Residue replacements in a minibinder against a Lactobacillaceae glycosyltransferase

Target sequence: MTIKSGTISSLTNHVIIMVSRIDIQQKGLDLLVKIAANIPDDWEIRLAGSGPDENKLRNLISQMNVNNKLKLTGSLTDEQLAIHYQTSSIFMMTSRWEGLPLVIGEAMSFGLPVISMNNTGAQEFLNGGEFGILTQDHRVHDLNIKLDTLMYSPSIRDYWANQALQRSHDFSLSDVTNQWQRLFKELSL

Starting binder sequence: MSIPERVSRMLAILRFVVKIKVSRGTLTDDEVEEVKKILKFVRKLMGDEFDEEIEALEELMERR

Predicted starting complex, target first:
């Protein structure tokens, strides 16, 4: 399926998404499983990605009885990933640390409200909470409270979606290509 | 940061902004040519070290 231009999420499906490699410690997927246990039955979380801890994560999902609330899609193509974003209403990140979480910027470009555990990468993308919701710590309880506001209020989803879209227009190809030209000049090319 | 690490990071950022423009339908032919020039210089600089990343990005632009 070809990615269609200009399509953003309607924010109506009761779906929370994550996109990450399956690395339980770095991505906080143990925290994700606990969060999934507390969401309403008419909501689900979809995690796209693969990684070394996939079997361990599937076992944890089963042990916590959240199979109906937390779905693993596996690795998605770029086209499938666009649909993943387009058919969801909330982007979530539970990572304990991130270097360069470009997936936040991708979710923003599809008009998704962003909620994240507080780490340096998320702080930078969300400009301290201007463009998305940051927890005060890495505790599941703080994220659940803030996630509830997004799940139970379409108007709050609309507000944060607009903030995310606004931020997404800051990502400039011309700025990136200029940085490449500077690198080539440094290397005398 | 080493040159290969810088190139790897800058390619990831380049792919990211190209993906956004593809999804929005705003990637122009001129922008594609500019990116292709960058990818040519990366091959010149790094040999085949980043061929997988470069090919993925070229495919992305071809399918826009």
């Amino acid at each position: 399926m070809t990615i269609k231009s200009g399509t953003i999420s309607s924010l109506t499906n009761h779906v929370i998404i994550m996109v990450s490699r399956i690395d339980i410690q770095q991505k906080g997927l143990d925290l994700l499983v606990k969060i999934a246990a507390n969401i309403p039955d008419d909501w689900e979380i979809r995690l796209a990605g693969s990684g070394p801890d996939e079997n361990k994560l599937r076992n944890l999902i089963s042990q916590m009885n959240v199979n109906n609330k937390l779905k693993l899609t596996g690795s998605l193509t770029d086209e499938q990933l666009a649909i993943h974003y387009q058919t969801s209403s909330i982007f979530m990140m539970t990572s304990r640390w991130e270097g360069l979480p470009l997936v936040i910027g991708e979710a923003m470009s599809f008009g998704l409200p962003v909620i994240s555990m507080n780490n340096t990468g998320a702080q930078e993308f969300l400009n301290g909470g201007e463009f998305g919701i940051l927890t005060q710590d890495h505790r599941v309880h703080d994220l659940n409270i803030k996630l509830d506001t997004l799940m139970y209020s379409p108007s709050i989803r609309d507000y944060w979606a607009n903030q995310a879209l606004q931020r997404s227009h800051d990502f400039s190809l011309s700025d990136v290509t200029n940085q490449w030209q500077r690198l080539f000049k440094e290397l005398s090319l | 940061m080493s040159i290969p690490e810088r190139v790897s990071r800058m390619l990831a950022i380049l792919r990211f902004v190209v993906k956004i423009k593809v999804s929005r339908g705003t990637l122009t032919d001129d922008e594609v040519e500019e990116v292709k020039k960058i990818l040519k210089f990366v091959r010149k600089l790094m040999g085949d070290e980043f061929d997988e990343e470069i090919e993925a990005l070229e495919e992305l632009m071809e399918r826009r």

The site was a largely helical surface of the glycosyltransferase. The binder's first helix ran across the target's L100, L102, F171, L173, V176 and W180, with salt bridges to D78, E106 and E186, while its second helix covered L173, T177, W180, F184 and L187. All structures and binding outcomes were computational predictions, not measurements. Each round modified the reference, meaning the best design so far, and replacements always refer to binder residues.

Round 1 tested L14→F/I38→W. L14 had touched the target's V176, and I38 its T177, W180 and F184. According to the prediction, the variant bound far worse than the reference. F14 spread onto L173, T177 and W180, but W38 exchanged F184 for Q181, and the binder's E34 lost its hydrogen bond to T177. Two added rings may have crowded this surface.

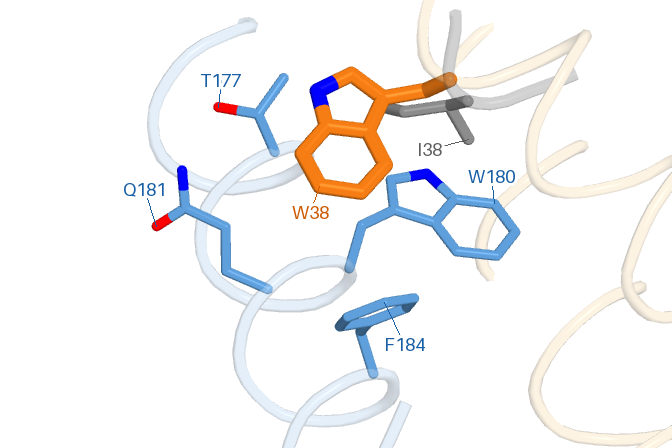
I38→W beside the target's T177, W180, Q181 and F184, with the old side chain gray, the new one orange and target residues blue. Only one of the repeated predictions is pictured each time, with dashes for its possible hydrogen bonds; the description keeps to bonds found in a majority of the models.

Round 2 combined V7→A/R9→F. V7 had grazed the target's W180 and L183, and R9 had rested on L100. With these replacements, the modelled complex appeared much less stable than the reference. A7 settled against W180, but F9 found no lasting partner. A rigid ring was perhaps a poor substitute for the long, flexible arginine.

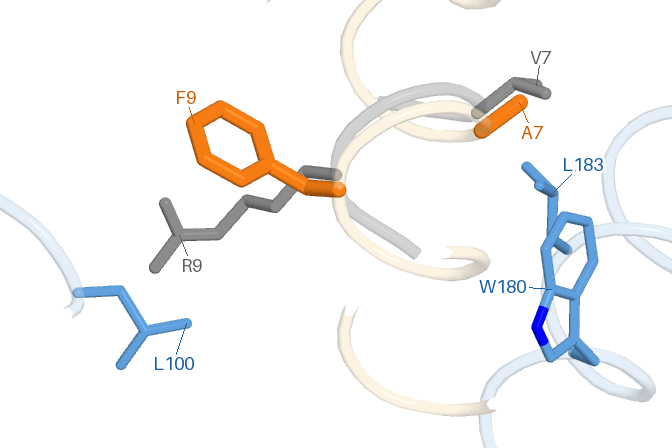
V7→A/R9→F near the target's L100, W180 and L183.

Round 3 introduced L11→I/F16→V. L11 had lain on the target's W180, and F16 against L102, G105, E106 and F171. Given this pair, the binder was expected to bind far more weakly. I11 retained W180, whereas V16 reached only L102 and F125, and the binder's R15 lost its salt bridge to D78. Valine was probably too short here, and both new residues were β-branched, which helices tend to disfavor.

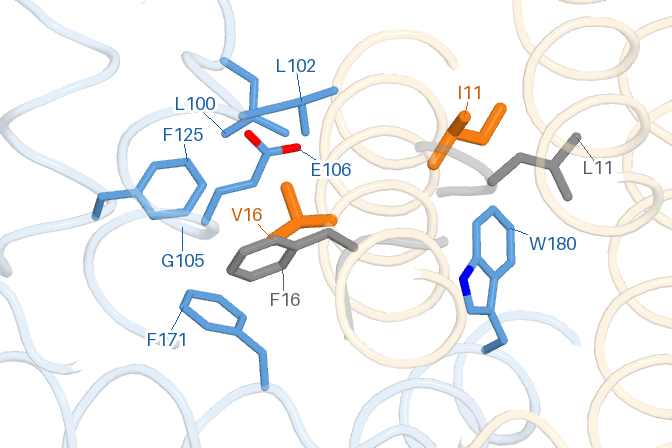
F16→V/L11→I with the target's L102, G105, E106, F125, F171 and W180.

Round 4 examined F16→L/S23→N. F16 had occupied the target's L102, G105, E106 and F171 patch, while S23 had only brushed F110. The mutant was classified as enhancing predicted affinity and became the reference. L16 kept the first three partners and exchanged F171 for F125, and N23 lay against F110. Leucine may have fitted more easily than a ring, and asparagine added reach, though their contributions could not be separated.

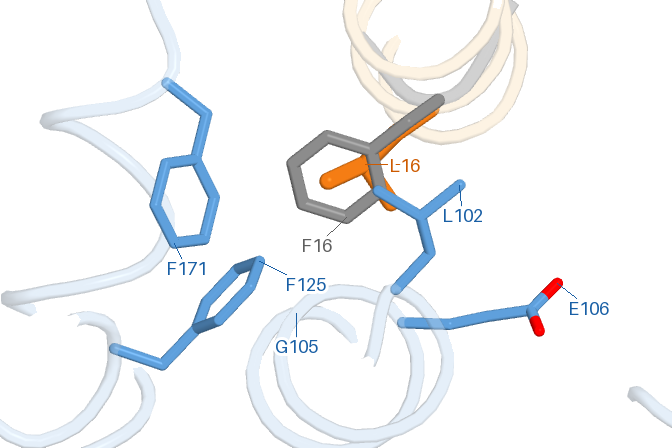
F16→L among the target's L102, G105, E106, F125 and F171.

Round 5 tested R24→N/E34→K. R24 had hydrogen-bonded to the target's S168 and H169, and E34 to T177. Relative to the reference, the pair made a poorer predicted binder. N24 only skimmed K4, T7 and S109, and K34 had no persistent contact. Losing polar contacts on both helices was a plausible cause.

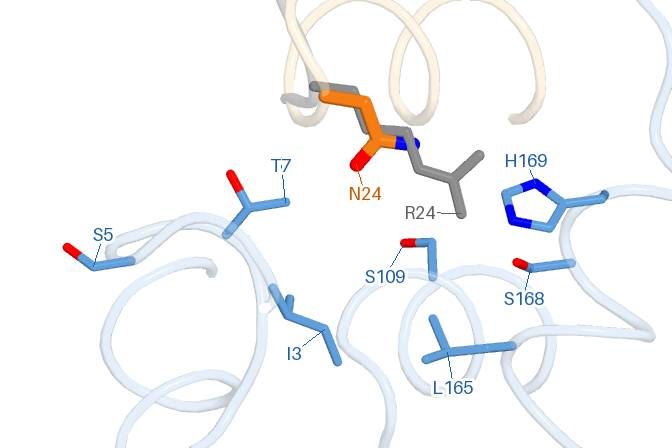
R24→N near the target's T7, S109, S168 and H169.

Round 6 paired L16→W/K21→L. L16 had contacted the target's L102, G105, E106 and F125, and K21 its L173. The computed verdict was greatly worsened binding. L21 kept L173, and W16 gained F171 but left E106, while the binder's K19 lost its salt bridge to D78 and R9 left L100. The bulky indole may have displaced the first helix.

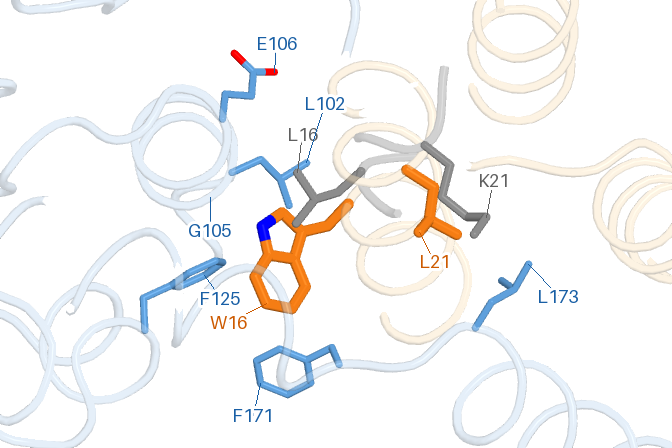
L16→W/K21→L with the target's L102, G105, E106, F125, F171 and L173.

Round 7 introduced R24→Q/R64→L. R24 had bonded to the target's S168 and H169, whereas the terminal R64 had no regular partner. The prediction had this variant binding worse than the reference. Q24 barely reached G6, and L64 remained unengaged. Position 24 was the likelier cause, since glutamine offered less length than arginine and no charge.

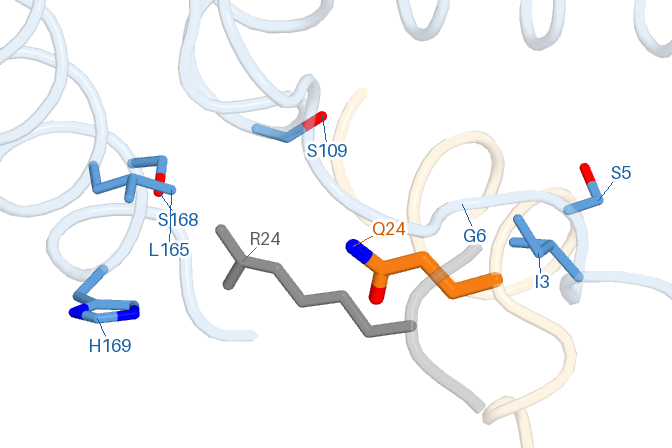
R24→Q near the target's G6, S168 and H169.

Round 8 combined N23→Q/F41→M. N23 had rested on the target's F110, and F41 on F184. Carrying both, the complex appeared less stable in the model. Q23 kept F110 and added a hydrogen bond to S109, while M41 kept F184 and added L189. These gains did not explain the decline.

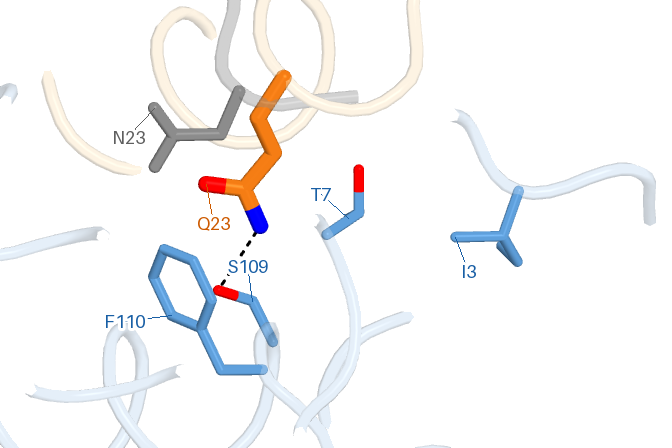
N23→Q beside the target's S109 and F110.

Round 9 examined I38→F/L45→V. I38 had spanned the target's T177, W180 and F184, and L45 had covered L187. So altered, the binder was expected to bind much worse. F38 lost T177, as did the binder's E34 packing, and V45 scarcely reached L187. As in round 1, a ring at position 38 missed one of isoleucine's three partners, suggesting that shape mattered more than size, although the shorter valine may also have contributed.

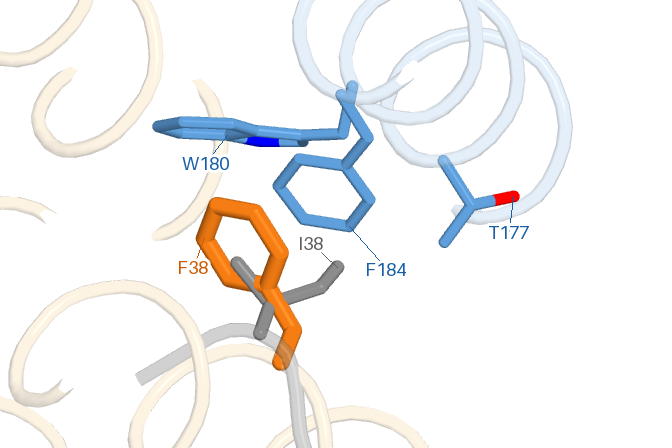
I38→F against the target's T177, W180 and F184.

Round 10 tested R9→D/R64→T. In the reference, R9 had touched the target's L100 and formed a salt bridge with E124, while R64 was free. The predicted classification was affinity-reducing. Neither new residue held a contact, and the binder's L16 left F125. Aspartate probably suffered from being short and carrying the same charge as E124.

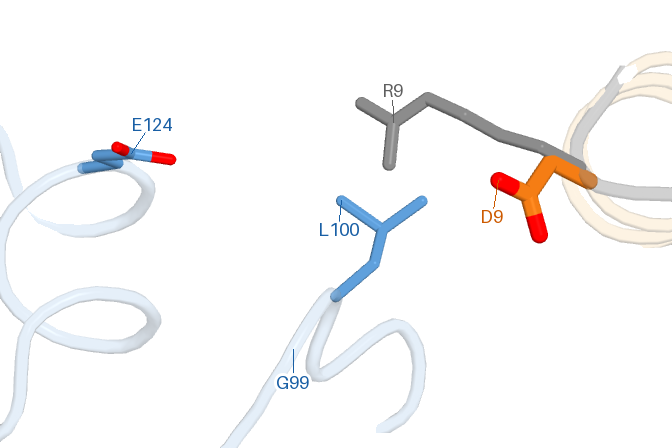
R9→D near the target's G99, L100 and E124.

Round 11 paired K19→Y/R64→H. K19 had formed salt bridges with the target's D78 and E106, and R64 had no fixed partner. The result was a predicted binder roughly equivalent to the reference, which was retained. Y19 lay on E106 and F110, and H64 stayed free. Aromatic packing may have offset the lost salt bridges.

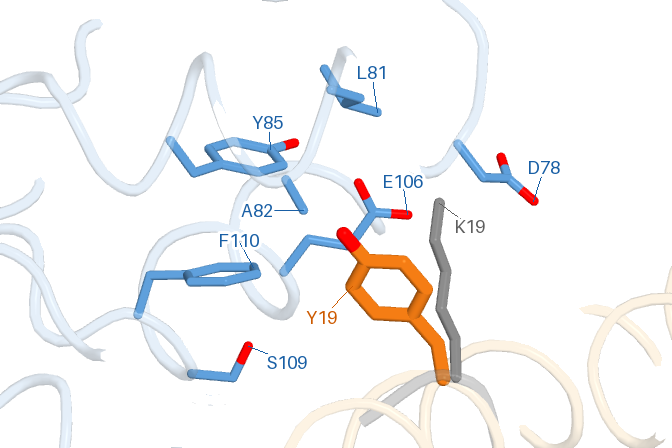
K19→Y with the target's D78, E106 and F110.

Round 12 introduced R6→N/R24→Y. R6 had formed a salt bridge with the target's E186, and R24 hydrogen bonds with S168 and H169. The verdict on modelled binding was that it worsened. N6 only grazed L183, and Y24 turned to the target's I3 and F110. That packing apparently did not compensate for removing two arginines and their polar contacts.

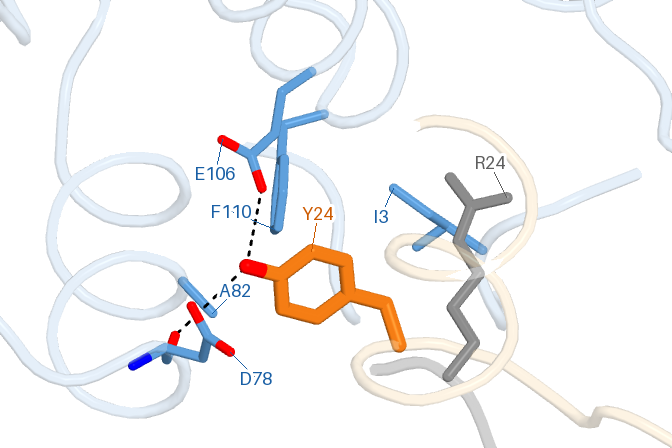
R24→Y near the target's I3 and F110, with the old binder laid onto the new pose.

Round 13 combined F41→K/R64→A. F41 had contacted the target's F184, and R64 nothing consistently. According to the prediction, the variant bound about as well as the reference, which stayed in place. K41 still lay on F184, and A64 made no contact. Lysine's aliphatic stem may have stood in for the ring, although methionine had kept the same contact in the less favorable round 8 pair.

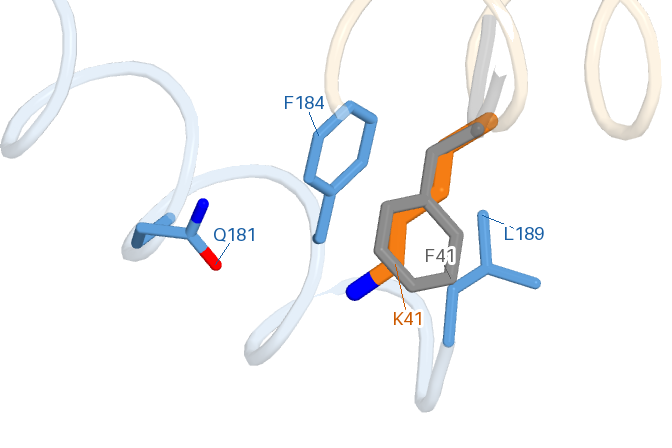
F41→K beside the target's Q181, F184 and L189.

Round 14 examined I20→V/E31→K. I20 had touched the target's S109 and F171, and E31 its L173. With this pair, the computed complex appeared less stable. V20 kept only S109, K31 retained L173 and hydrogen-bonded to S174, and the binder's R24 lost both its hydrogen bonds. The smaller side chain or the charge reversal could have been responsible.

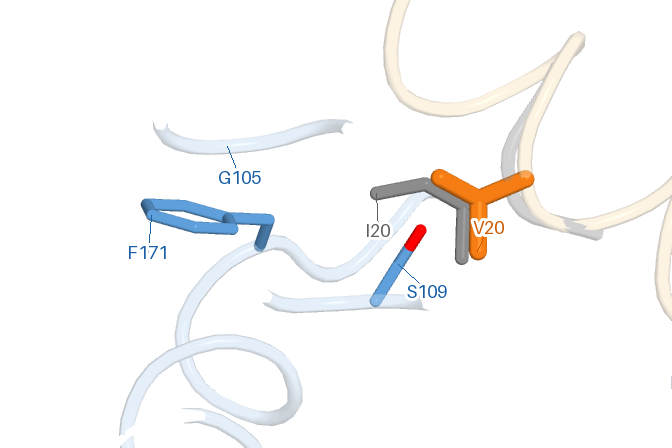
I20→V near the target's G105, S109 and F171.

Round 15 tested V17→L/L45→F. V17 had lain against the target's F171 and L173, and L45 against L187. Given these, the binder was expected to bind less well. L17 added V176 and F45 added F184, but the binder's I20 left F171 and E34 no longer rested on T177. The larger side chains may have held their neighbors away from the surface.

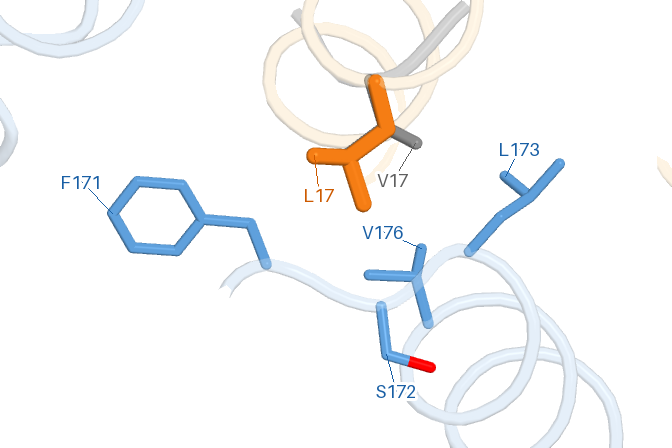
V17→L among the target's F171, S172, L173 and V176.

Round 16 paired L11→W/N23→I. L11 had touched the target's W180, and N23 its F110. The mutant was classed as reducing predicted affinity. Both new residues kept those partners, while elsewhere the binder's A12 gained L102, R24 gained S109, E34 bonded to Q181 and I20 lost F171. The contacts offered no clear explanation.

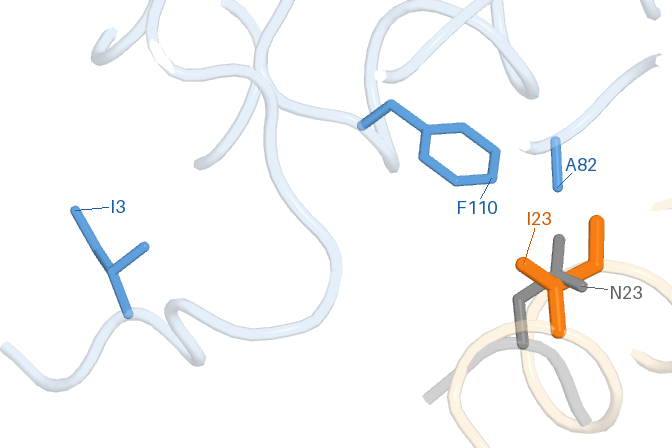
N23→I beside the target's I3, A82 and F110.

Round 17 introduced L14→V/K21→L. L14 had rested on the target's V176, and K21 on L173. Against the reference, this made a far poorer predicted binder. V14 touched V176 and W180, but L21 lost L173, and the binder's I13, E34 and I38 lost packing against V176, T177 and F184, respectively. Changing the shape at position 14 may have unsettled both helices, though K21→L had also been present in the large decline of round 6.

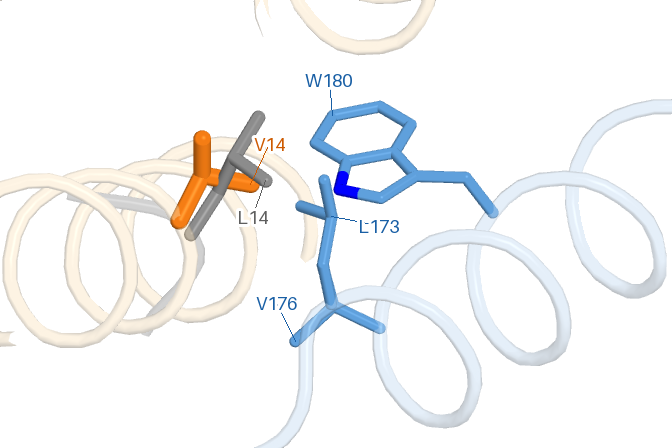
L14→V with the target's L173, V176 and W180.

Round 18 combined V17→A/E31→D. V17 had contacted the target's F171 and L173, and E31 its L173. The computed verdict was improved binding, and the variant became the reference. A17 lay on L173 and V176, and D31 kept L173. The binder's A12, L14 and L16 gained L102, W180 and F171, respectively. Small, helix-favoring alanine may have let the helix sit closer, consistent with round 15, although its effect was not isolated. I20 left F171 and R24 lost its bonds to S168 and H169, so those losses alone were unlikely to explain earlier declines.

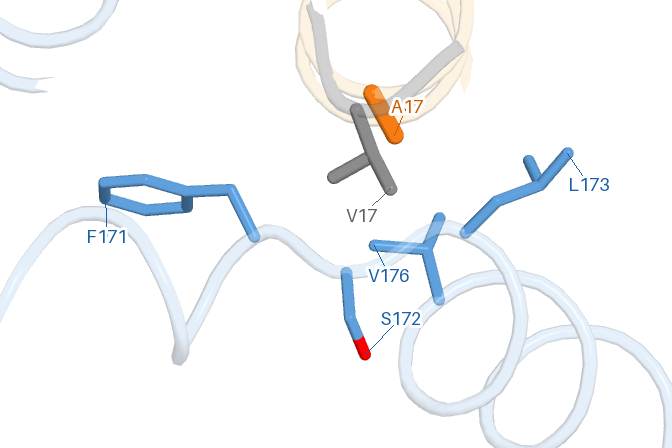
V17→A among the target's F171, S172, L173 and V176.

The best design overall carried F16→L/V17→A/S23→N/E31→D and was predicted to bind far better than the start, with a confidently modelled interface.

Final binder sequence: MSIPERVSRMLAILRLAVKIKVNRGTLTDDDVEEVKKILKFVRKLMGDEFDEEIEALEELMERR

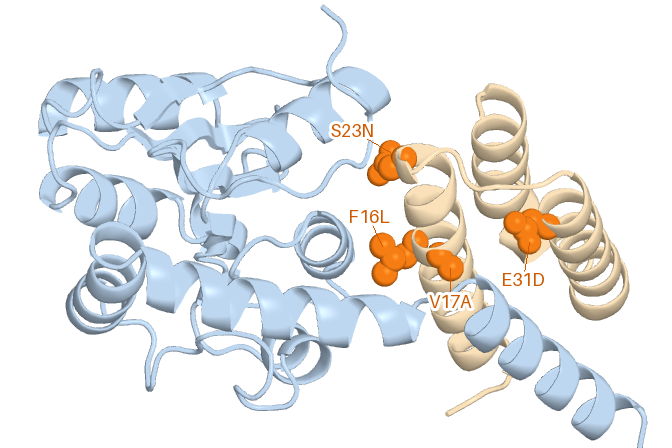
The final complex, with the target pale blue, the binder pale orange and side chains that differ from the start as orange spheres.

Because replacements came in pairs, preferences at single positions remained inferences. The predictions favored a mainly aliphatic binder face, with M10, L11, I13, L14, I38 and V42 covering the target's V176 and W180 region, and L45 on L187. They favored leucine at binder position 16 against the target's L102 and F125, alanine at 17 against L173 and V176, and isoleucine at 20 against S109.

Around this core, the favored binder residues were arginines at 6 and 9 for the target's E186 and E124, asparagine at 23 for F110 and the G6 backbone, and arginine at 24, finally bonded to the S109 backbone. K21 and D31 flanked the target's L173, and E34 bonded to T177. Binder positions 19, 41 and 64 tolerated some replacements. The predictions argued against designs with aromatic rings at 9, 14 or 38, tryptophan at 11 or 16, valine at 14 or 16, or leucine at 17 or 21, even where these added contacts.